# A nanobody against an actinomycete FHA domain-containing protein

Target, an FHA domain-containing protein from Actinomycetes: MVEPVSGLDEDVEATRVTLAPAPVLHLAFNTQRTVTAPSRVIIGRDPRDLGGRHPVAVVSPGRQLSRTHAAIEVNDAGQILVTALDTPNGVELLTAPPQWLTPDTPTVIPDGTKLLLGDVECVVTLT

Starting nanobody, numbered sequentially rather than by an antibody scheme: EVQLVESGGGVVQPGGSLRLSCVASRIFRPNAAPAWYRQTPGNQRDWLATIHKVPPSNYADSVKGRFTVSRDNAKNTVYLQMNSLRPEDTALYYCRDIMPPYWGQGTLVTVSS

In silico complex, binder last:
């Protein structure tokens, strides 16, 4: 960690955003309460992480969401990246027009994008 | 093999209405986000509308306010209600509820005198 000046924890040389909190993902699923999560998550019915991502277990009534389905992370530029895993039902951005994601390829999405993850809809926001 | 059966097309005068139906075969997953597309000869399929589980559903600007999508889960059927039809709406209409490459044969809509 690069400490400000005398090792003080206050790096307050400006009034704006110099102490901004770490990015927080809000995942609003249609099947459960909104999940608040850190900036690197793995989503599924019973997600298994291969990289220190925070697991987000999702209720999928039709079980069309895979056990491990998609990853979402925020990059250093503050952009939201969605990576669809290679699952039977995939990930679709419900944009105009909708866009199916290529598996295993991170895709930048705008804040507030609605995803279809198998049988589950999810609105992704960042704060 | 996934089969999508569109029906309800026909010939209609400008200003008229039609309701298209789409029934999926036994492999079809009714919980996805069904969508309607149309295609004229020599062109790519144009997206028209997508049914969202949480409203509102989404529409292309060219049809917003004139077309309405709906679904009847008991019948495993999705609908496209088309009002105020125009000659430029003449096309082969397709539904879709599965990842590529599955398309049915479509249903033809002709808007003409």
């Amino acid at each position: 960690m690069v400490e400000p000046v005398s090792g003080l924890d206050e790096d307050v040389e400006a009034t704006r955003v110099t102490l901004a909190p770490a990015p927080v993902l809000h995942l609003a699923f249609n099947t459960q309460r909104t999940v608040t999560a850190p900036s690197r998550v793995i989503i599924g019915r019973d997600p298994r992480d291969l990289g220190g991502r925070h697991p987000v277990a999702v209720v999928s009534p039709g079980r069309q969401l895979s056990r491990t389905h998609a990853a979402i992370e925020v990059n250093d530029a503050g952009q939201i990246l969605v990576t669809a895993l290679d699952t039977p039902n995939g990930v679709e951005l419900l944009t105009a027009p909708p866009q199916w994601l290529t598996p295993d390829t991170p895709t930048v999405i705008p804040d507030g994008t609605k995803l279809l993850l198998g049988d589950v809809e999810c609105v992704v926001t960042l704060t | 093999e996934v089969q999508l059966v569109e029906s309800g097309g026909g010939v209609v005068q400008p200003g008229g209405s039609l309701r298209l139906s789409c029934v999926a075969s036994r492999i079809f997953r009714p919980n996805a986000a069904p969508a309607w597309y149309r295609q004229t000869p020599g062109n790519q399929r144009d997206w028209l509308a997508t049914i969202h589980k949480v409203p509102p559903s989404n529409y292309a600007d060219s049809v917003k306010g004139r077309f309405t999508v709906s679904r009847d889960n008991a019948k495993n059927t999705v609908y496209l209600q088309m009002n105020s039809l125009r000659p430029e709406d003449t096309a082969l209409y397709y539904c879709r509820d599965i990842m590529p490459p599955y398309w049915g044969q479509g249903t033809l809509v002709t808007v003409s005198s």

All structures and mutational effects here are inferred from computer predictions, not measured.

## CDR1 and CDR2

How does the nanobody fare with p.Asn31Val + p.Ala33Tyr + p.Thr50Ser?

Prediction: The calculation strongly disfavors this variant and finds no reliable pose. Beforehand, Asn31 in CDR1 rests against the target's Asp119, Ala33 grazes its Leu94 and Leu116, and Thr50 in CDR2 brushes its Pro98. Tyrosine may overfill the space by the leucines, but the three effects cannot be separated.

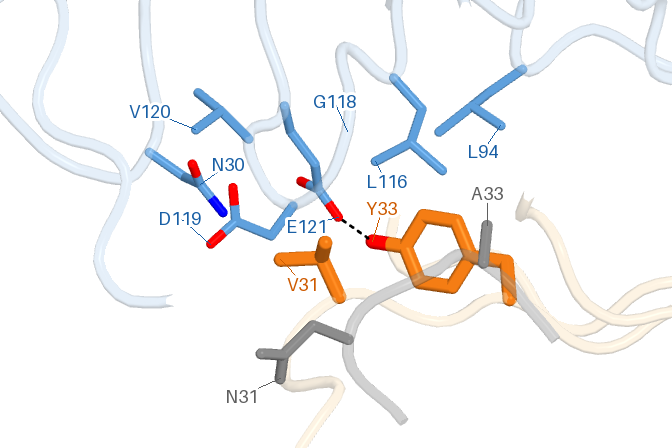
p.Asn31Val and p.Ala33Tyr with target Leu94, Leu116 and Asp119; old side chains are gray, new ones orange and target residues blue. Here and below, any dashes link polar atoms that lie close in one sampled model; some don't hold up in repeat predictions, and the text doesn't count them.

What does p.His52Tyr do in CDR2?

Prediction: It is strongly disfavored, with no dependable placement of the binder. His52 lies against the target's Leu94 and hydrogen-bonds to its Lys114. Tyrosine is also aromatic, but it is longer and lacks ring nitrogens, so it probably cannot do both jobs from the same spot.

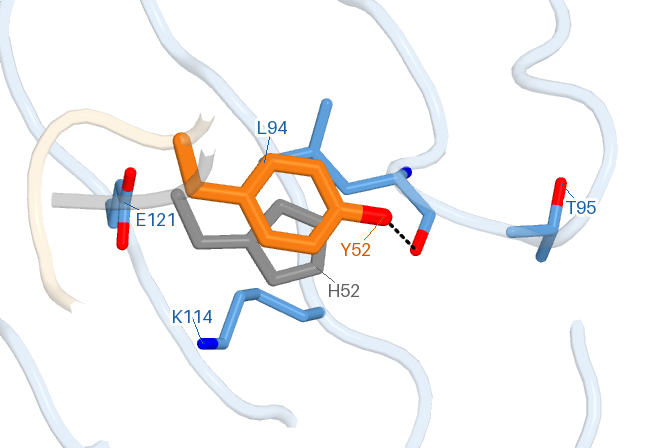
p.His52Tyr with target Leu94 and Lys114.

What about p.Lys53Ser + p.Pro55Gly + p.Pro100Tyr, spanning CDR2 and CDR3?

Prediction: The calculation comes down heavily against them, and the pose becomes uncertain. Lys53 sits against the target's Asp119 and Glu121, with a backbone hydrogen bond to the latter. Serine removes a positive charge beside these acids. Neither proline has a steady target contact, though both may help shape their loops.

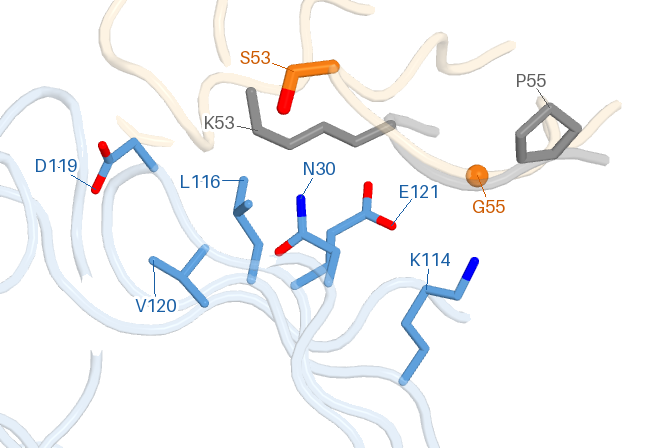
p.Lys53Ser and p.Pro55Gly, laid onto the earlier pose, with target Asp119 and Glu121.

## Along CDR2

What happens with p.Asn58Tyr?

Prediction: This variant is strongly disfavored and has no convincing pose. Asn58 only skims the target's Leu94, Thr95 and Ala96. Light contact need not mean spare room, and a large ring may crowd this target loop.

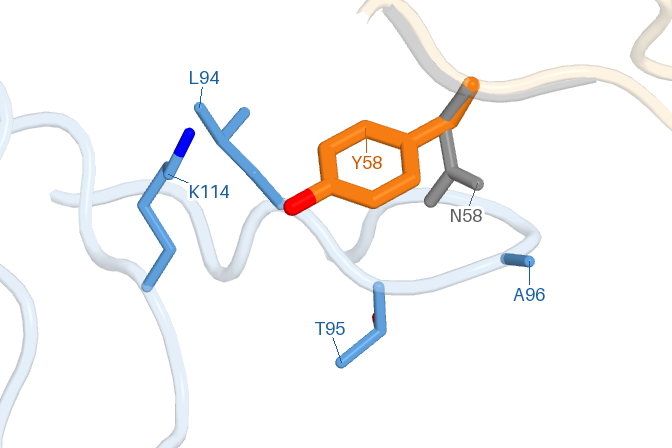
p.Asn58Tyr, laid onto the earlier pose, with target Leu94, Thr95 and Ala96.

And p.Asn58Thr, at the same position?

Prediction: The calculation favors it, and it becomes the running best. Threonine still brushes the target's Leu94 and Thr95 but no longer reaches Ala96, so added contact does not explain the gain. A compact, beta-branched side chain may suit the local backbone while avoiding the bulk of tyrosine.

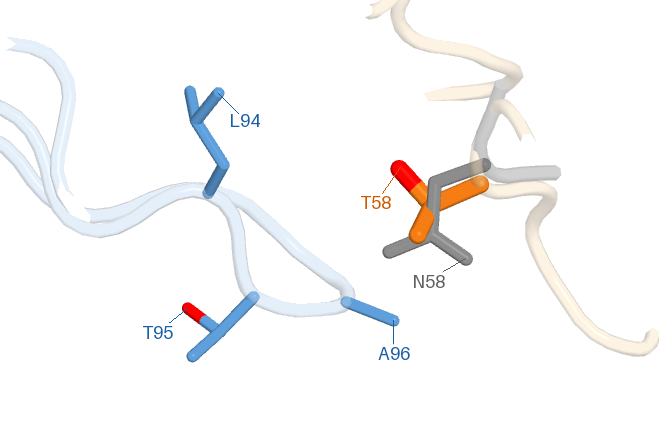
p.Asn58Thr with target Leu94, Thr95 and Ala96.

With Thr58 carried forward, what comes of p.Asn31Pro + p.Val54Asn + p.Tyr59Ser?

Prediction: The combination is heavily disfavored, leaving the binder's position unresolved. In the running best, Asn31 meets the target's Asp119, the Val54 backbone hydrogen-bonds to its Lys114 and Glu121, and Tyr59 grazes its Ala96. Proline could constrain CDR1, and asparagine could alter the backbone preference at 54, but neither is tested alone.

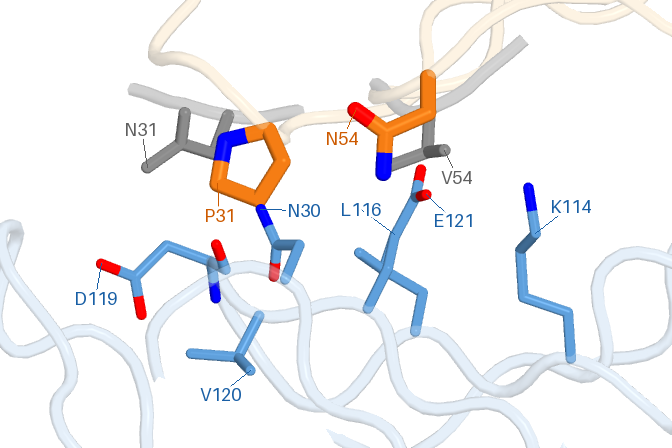
p.Asn31Pro and p.Val54Asn, laid onto the earlier pose, with target Lys114, Asp119 and Glu121.

## Across the three loops

How does the calculation treat p.Ala33Gly in CDR1?

Prediction: It strongly disfavors the mutation, and no trustworthy pose emerges. Ala33 makes only slight contact with the target's Leu94 and Leu116. Glycine removes that methyl group and frees the backbone. Together with the earlier tyrosine variant, this suggests a site that needs a side chain, but a small one.

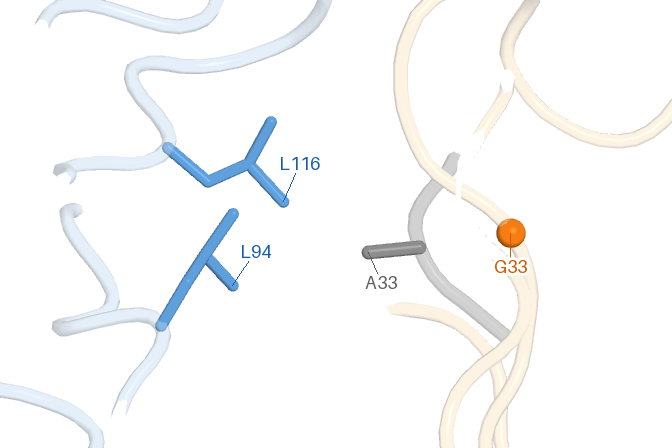
p.Ala33Gly with target Leu94 and Leu116.

What follows from p.Asn31Lys + p.Thr50Ala + p.Arg96Lys, one in each loop?

Prediction: These are strongly disfavored together, without a credible pose. In the running best, Arg96 in CDR3 forms a salt bridge with the target's Glu92, Thr50 skims its Leu94 and Pro98, and Asn31 lies on its Asp119. Lysine keeps the charge at 96 but lacks arginine's reach and forked hydrogen bonding, one possible cause among three.

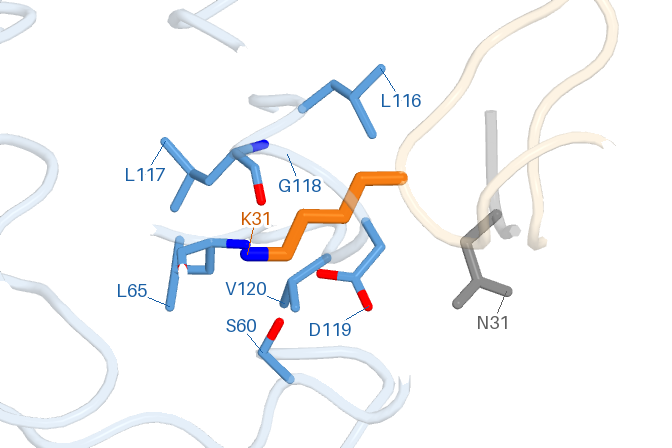
p.Asn31Lys, laid onto the earlier pose, with target Leu116, Gly118 and Asp119.

What is the effect of p.Thr50Tyr alone?

Prediction: The calculation weighs heavily against it and cannot settle on a pose. Thr50, at the start of CDR2, lightly touches the target's Leu94 and Pro98, and a ring may not fit there. The serine and alanine variants also fare poorly, though with other mutations present, so simply being small is no guarantee.

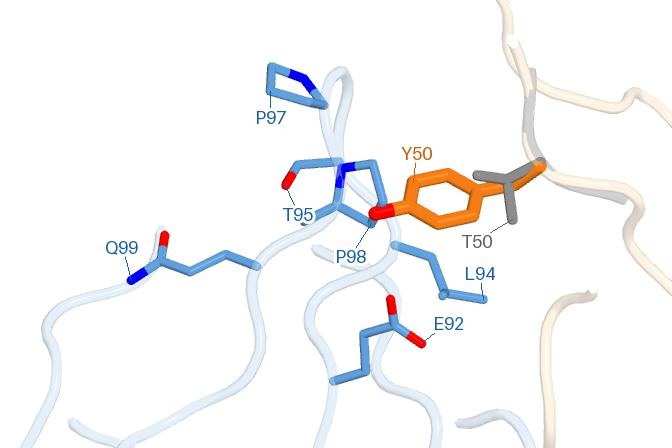
p.Thr50Tyr, laid onto the earlier pose, with target Leu94 and Pro98.

Where does p.Pro30Phe + p.Pro56Thr + p.Met99Gly lead?

Prediction: The variant is strongly disfavored, and its placement is unreliable. Met99 in CDR3 rests on the target's Trp100, a nonpolar contact that glycine has no side chain to make. Pro30 and Pro56 merely graze the target's Asp119 and Lys114, respectively. Lost packing and looser loops are both plausible causes.

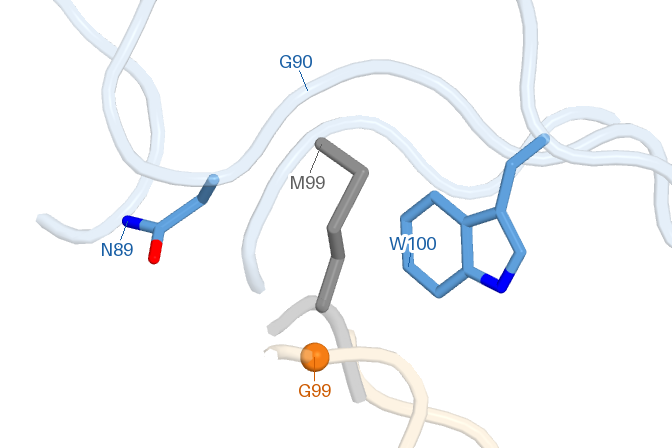
p.Met99Gly, laid onto the earlier pose, with target Asn89 and Trp100.

What does p.Tyr59Phe do at the end of CDR2?

Prediction: The calculation is essentially indifferent, and the running best keeps Tyr59. Either ring just brushes the target's Ala96, suggesting that the hydroxyl contributes little. Elsewhere, the binder's Lys53 stops packing against the target's Asp119, at no evident cost.

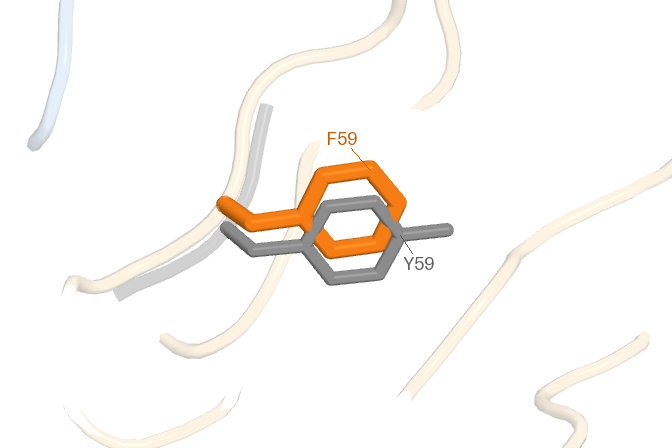
p.Tyr59Phe, with no target residue close enough to be drawn.

And p.Val54Glu + p.Tyr59Phe + p.Ile98Gln?

Prediction: This set is strongly disfavored and yields no clear pose. Phe59 is neutral alone, which points toward the other two mutations. Ile98 in CDR3 has no steady target contact, whereas the Val54 backbone bonds to the target's Lys114 and Glu121. Glutamate there could be repelled by Glu121, although Lys114 offers an opposite charge.

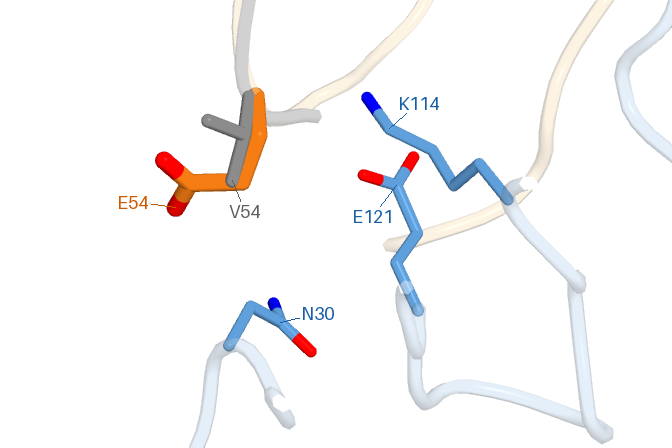
p.Val54Glu with target Asn30, Lys114 and Glu121.

How does p.Ala33Asp + p.His52Phe + p.Arg96Trp compare?

Prediction: It is heavily disfavored, and the binder adopts a different pose. Previously, Ala33 grazes the target's two leucines, His52 contacts its Leu94 and Lys114, and Arg96 pairs with its Glu92. Now Asp33 forms a salt bridge with the target's Arg53 but sits near the like-charged Glu73. Phe52 lies on the target's Arg40 and Arg53, and Trp96 on its Asp49 and Gly51. These new contacts evidently do not make up for the original site.

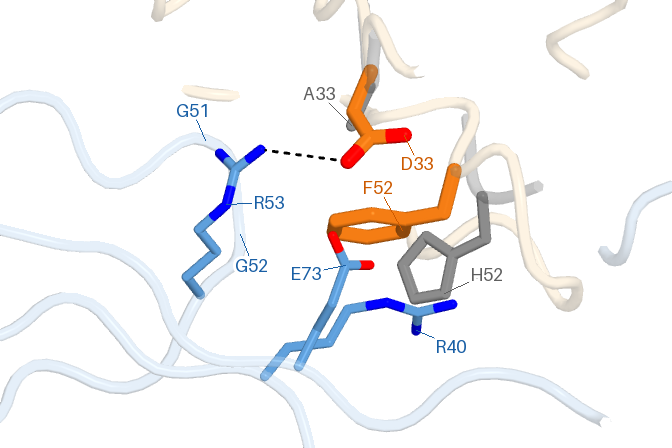
p.His52Phe and p.Ala33Asp, with the old binder laid onto the new pose, beside target Arg40, Arg53 and Glu73.

What about p.Ala33Met + p.Thr50Leu + p.Arg96Gly?

Prediction: The calculation strongly disfavors the trio and offers no secure pose. Ala33 and Thr50 both skim the target's Leu94, where larger nonpolar side chains match the chemistry but may exceed the space. Glycine also removes the group that pairs with the target's Glu92, so the cause remains ambiguous.

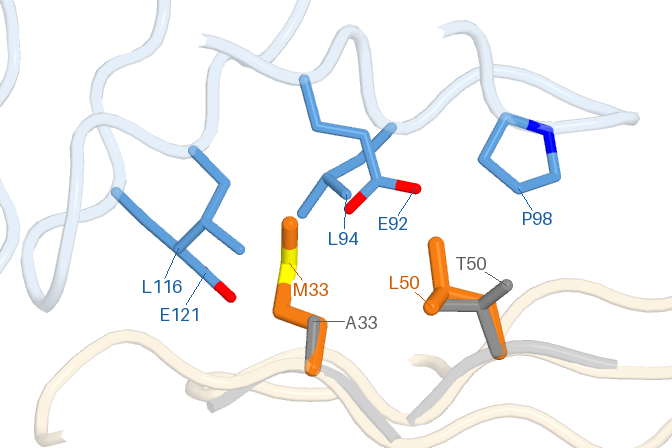
p.Ala33Met and p.Thr50Leu, laid onto the earlier pose, with target Leu94, Pro98 and Leu116.

## The CDR2 tip, CDR3 and CDR1

What does p.Val54Ala do by itself?

Prediction: It is disfavored, though less severely than the combinations that alter this position. Alanine retains both backbone hydrogen bonds, to the target's Lys114 and Glu121, so these do not explain the decline. Valine's branched, nonpolar side chain may add packing or steady the backbone in a way that alanine, asparagine and glutamate do not.

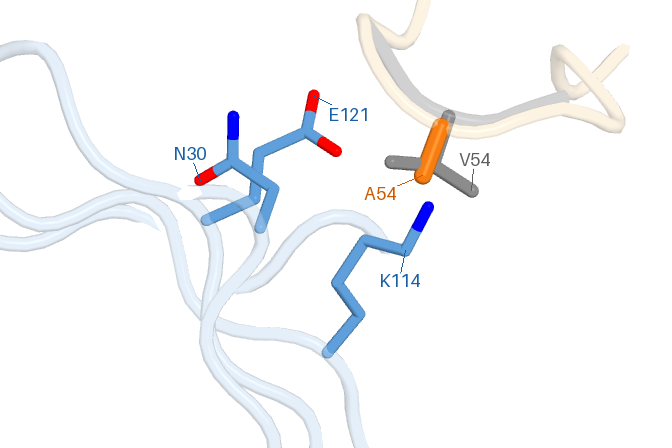
p.Val54Ala with target Asn30, Lys114 and Glu121.

How does p.Ile98Val fare in CDR3?

Prediction: The calculation has no real preference, so the running best stands. Isoleucine makes no steady target contact, while valine settles against the target's Trp100. An additional contact does not automatically improve the predicted interface.

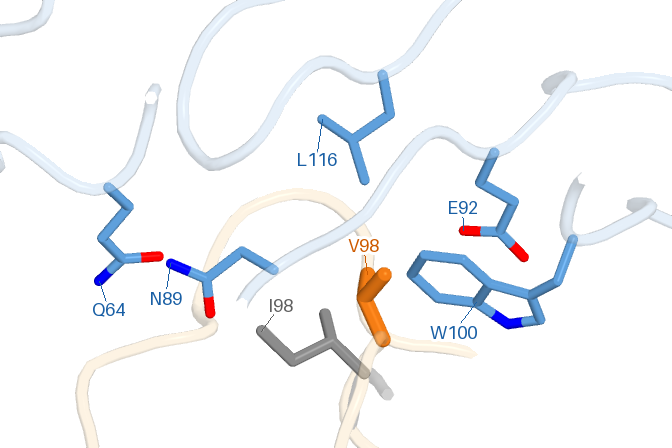
p.Ile98Val with target Glu92, Trp100 and Leu116.

What comes of p.Pro30Ser + p.Asn31Leu + p.Ile98Ser?

Prediction: This variant is favored by the calculation and becomes the running best. Pro30 and Asn31 both touch the target's Asp119, but neither replacement has a steady target contact. Ser98 gains a hydrogen bond to the target's Glu92, a natural partner for a hydroxyl. That bond is an appealing explanation, but the CDR1 mutations could also contribute, and none of the three is isolated.

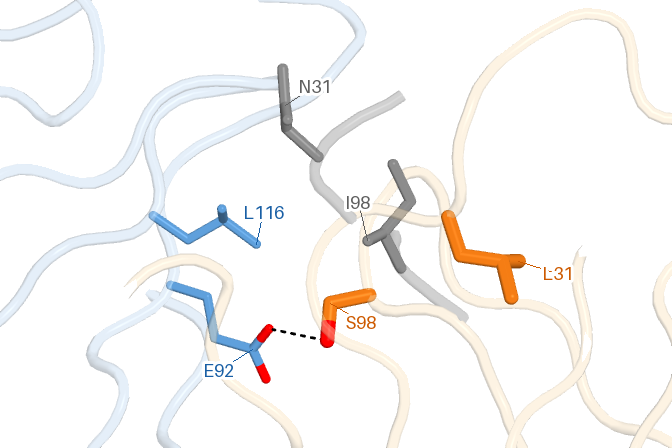
p.Asn31Leu and p.Ile98Ser, with the old binder laid onto the new pose, beside target Glu92 and Leu116.

## The whole interface

The overall best design carries p.Pro30Ser + p.Asn31Leu + p.Asn58Thr + p.Ile98Ser. The calculation strongly favors it over the start and models its interface with confidence.

Its sequence: EVQLVESGGGVVQPGGSLRLSCVASRIFRSLAAPAWYRQTPGNQRDWLATIHKVPPSTYADSVKGRFTVSRDNAKNTVYLQMNSLRPEDTALYYCRDSMPPYWGQGTLVTVSS

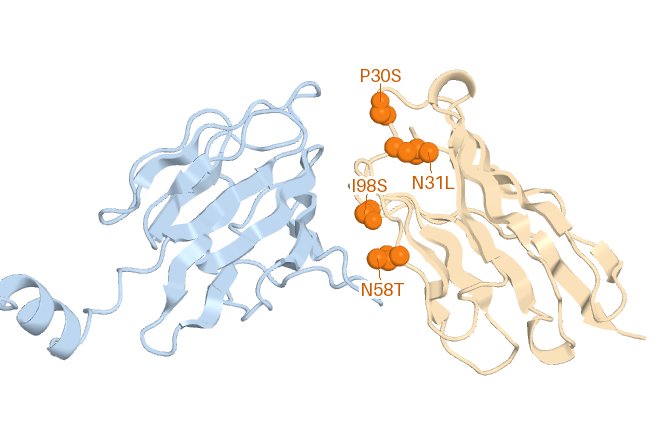
The final complex, with the target pale blue, the binder pale orange and side chains that differ from the start as orange spheres.

What does this target want from a binder?

Against its strand residues Lys114 and Glu121, the predictions favor keeping the CDR2 run of His52, Lys53 and Val54. Histidine combines packing on the target's Leu94 with a hydrogen bond to Lys114. Lysine lies beside the acidic Asp119 and Glu121, and valine packs on the target's Asn30 while its backbone bonds to Lys114 and Glu121. At the target's Glu92, the favored design offers two partners, the charge of Arg96 and the hydroxyl of Ser98, although neither is tested alone.

Around the target's Leu94 and Leu116, the predictions favor compact side chains: Ala33, Thr50 and Thr58, with Ala32 also meeting Leu116. Further packing comes from framework Trp47 on the target's Ala96, Pro97 and Pro98, and from Arg29 on its Gln64. In this design, Met99 lies against the target's Gln64, Asn89 and Gly118, and Pro101 covers its Trp100.

The predictions tolerate phenylalanine at binder position 59, valine at 98, and serine and leucine at 30 and 31 in combination with Ser98. They argue against tyrosine at 50, 52 or 58, against trimming Ala33 to glycine or Val54 to alanine, and, less directly, against bulk or charge at 33 and any replacement of Arg96 tried here.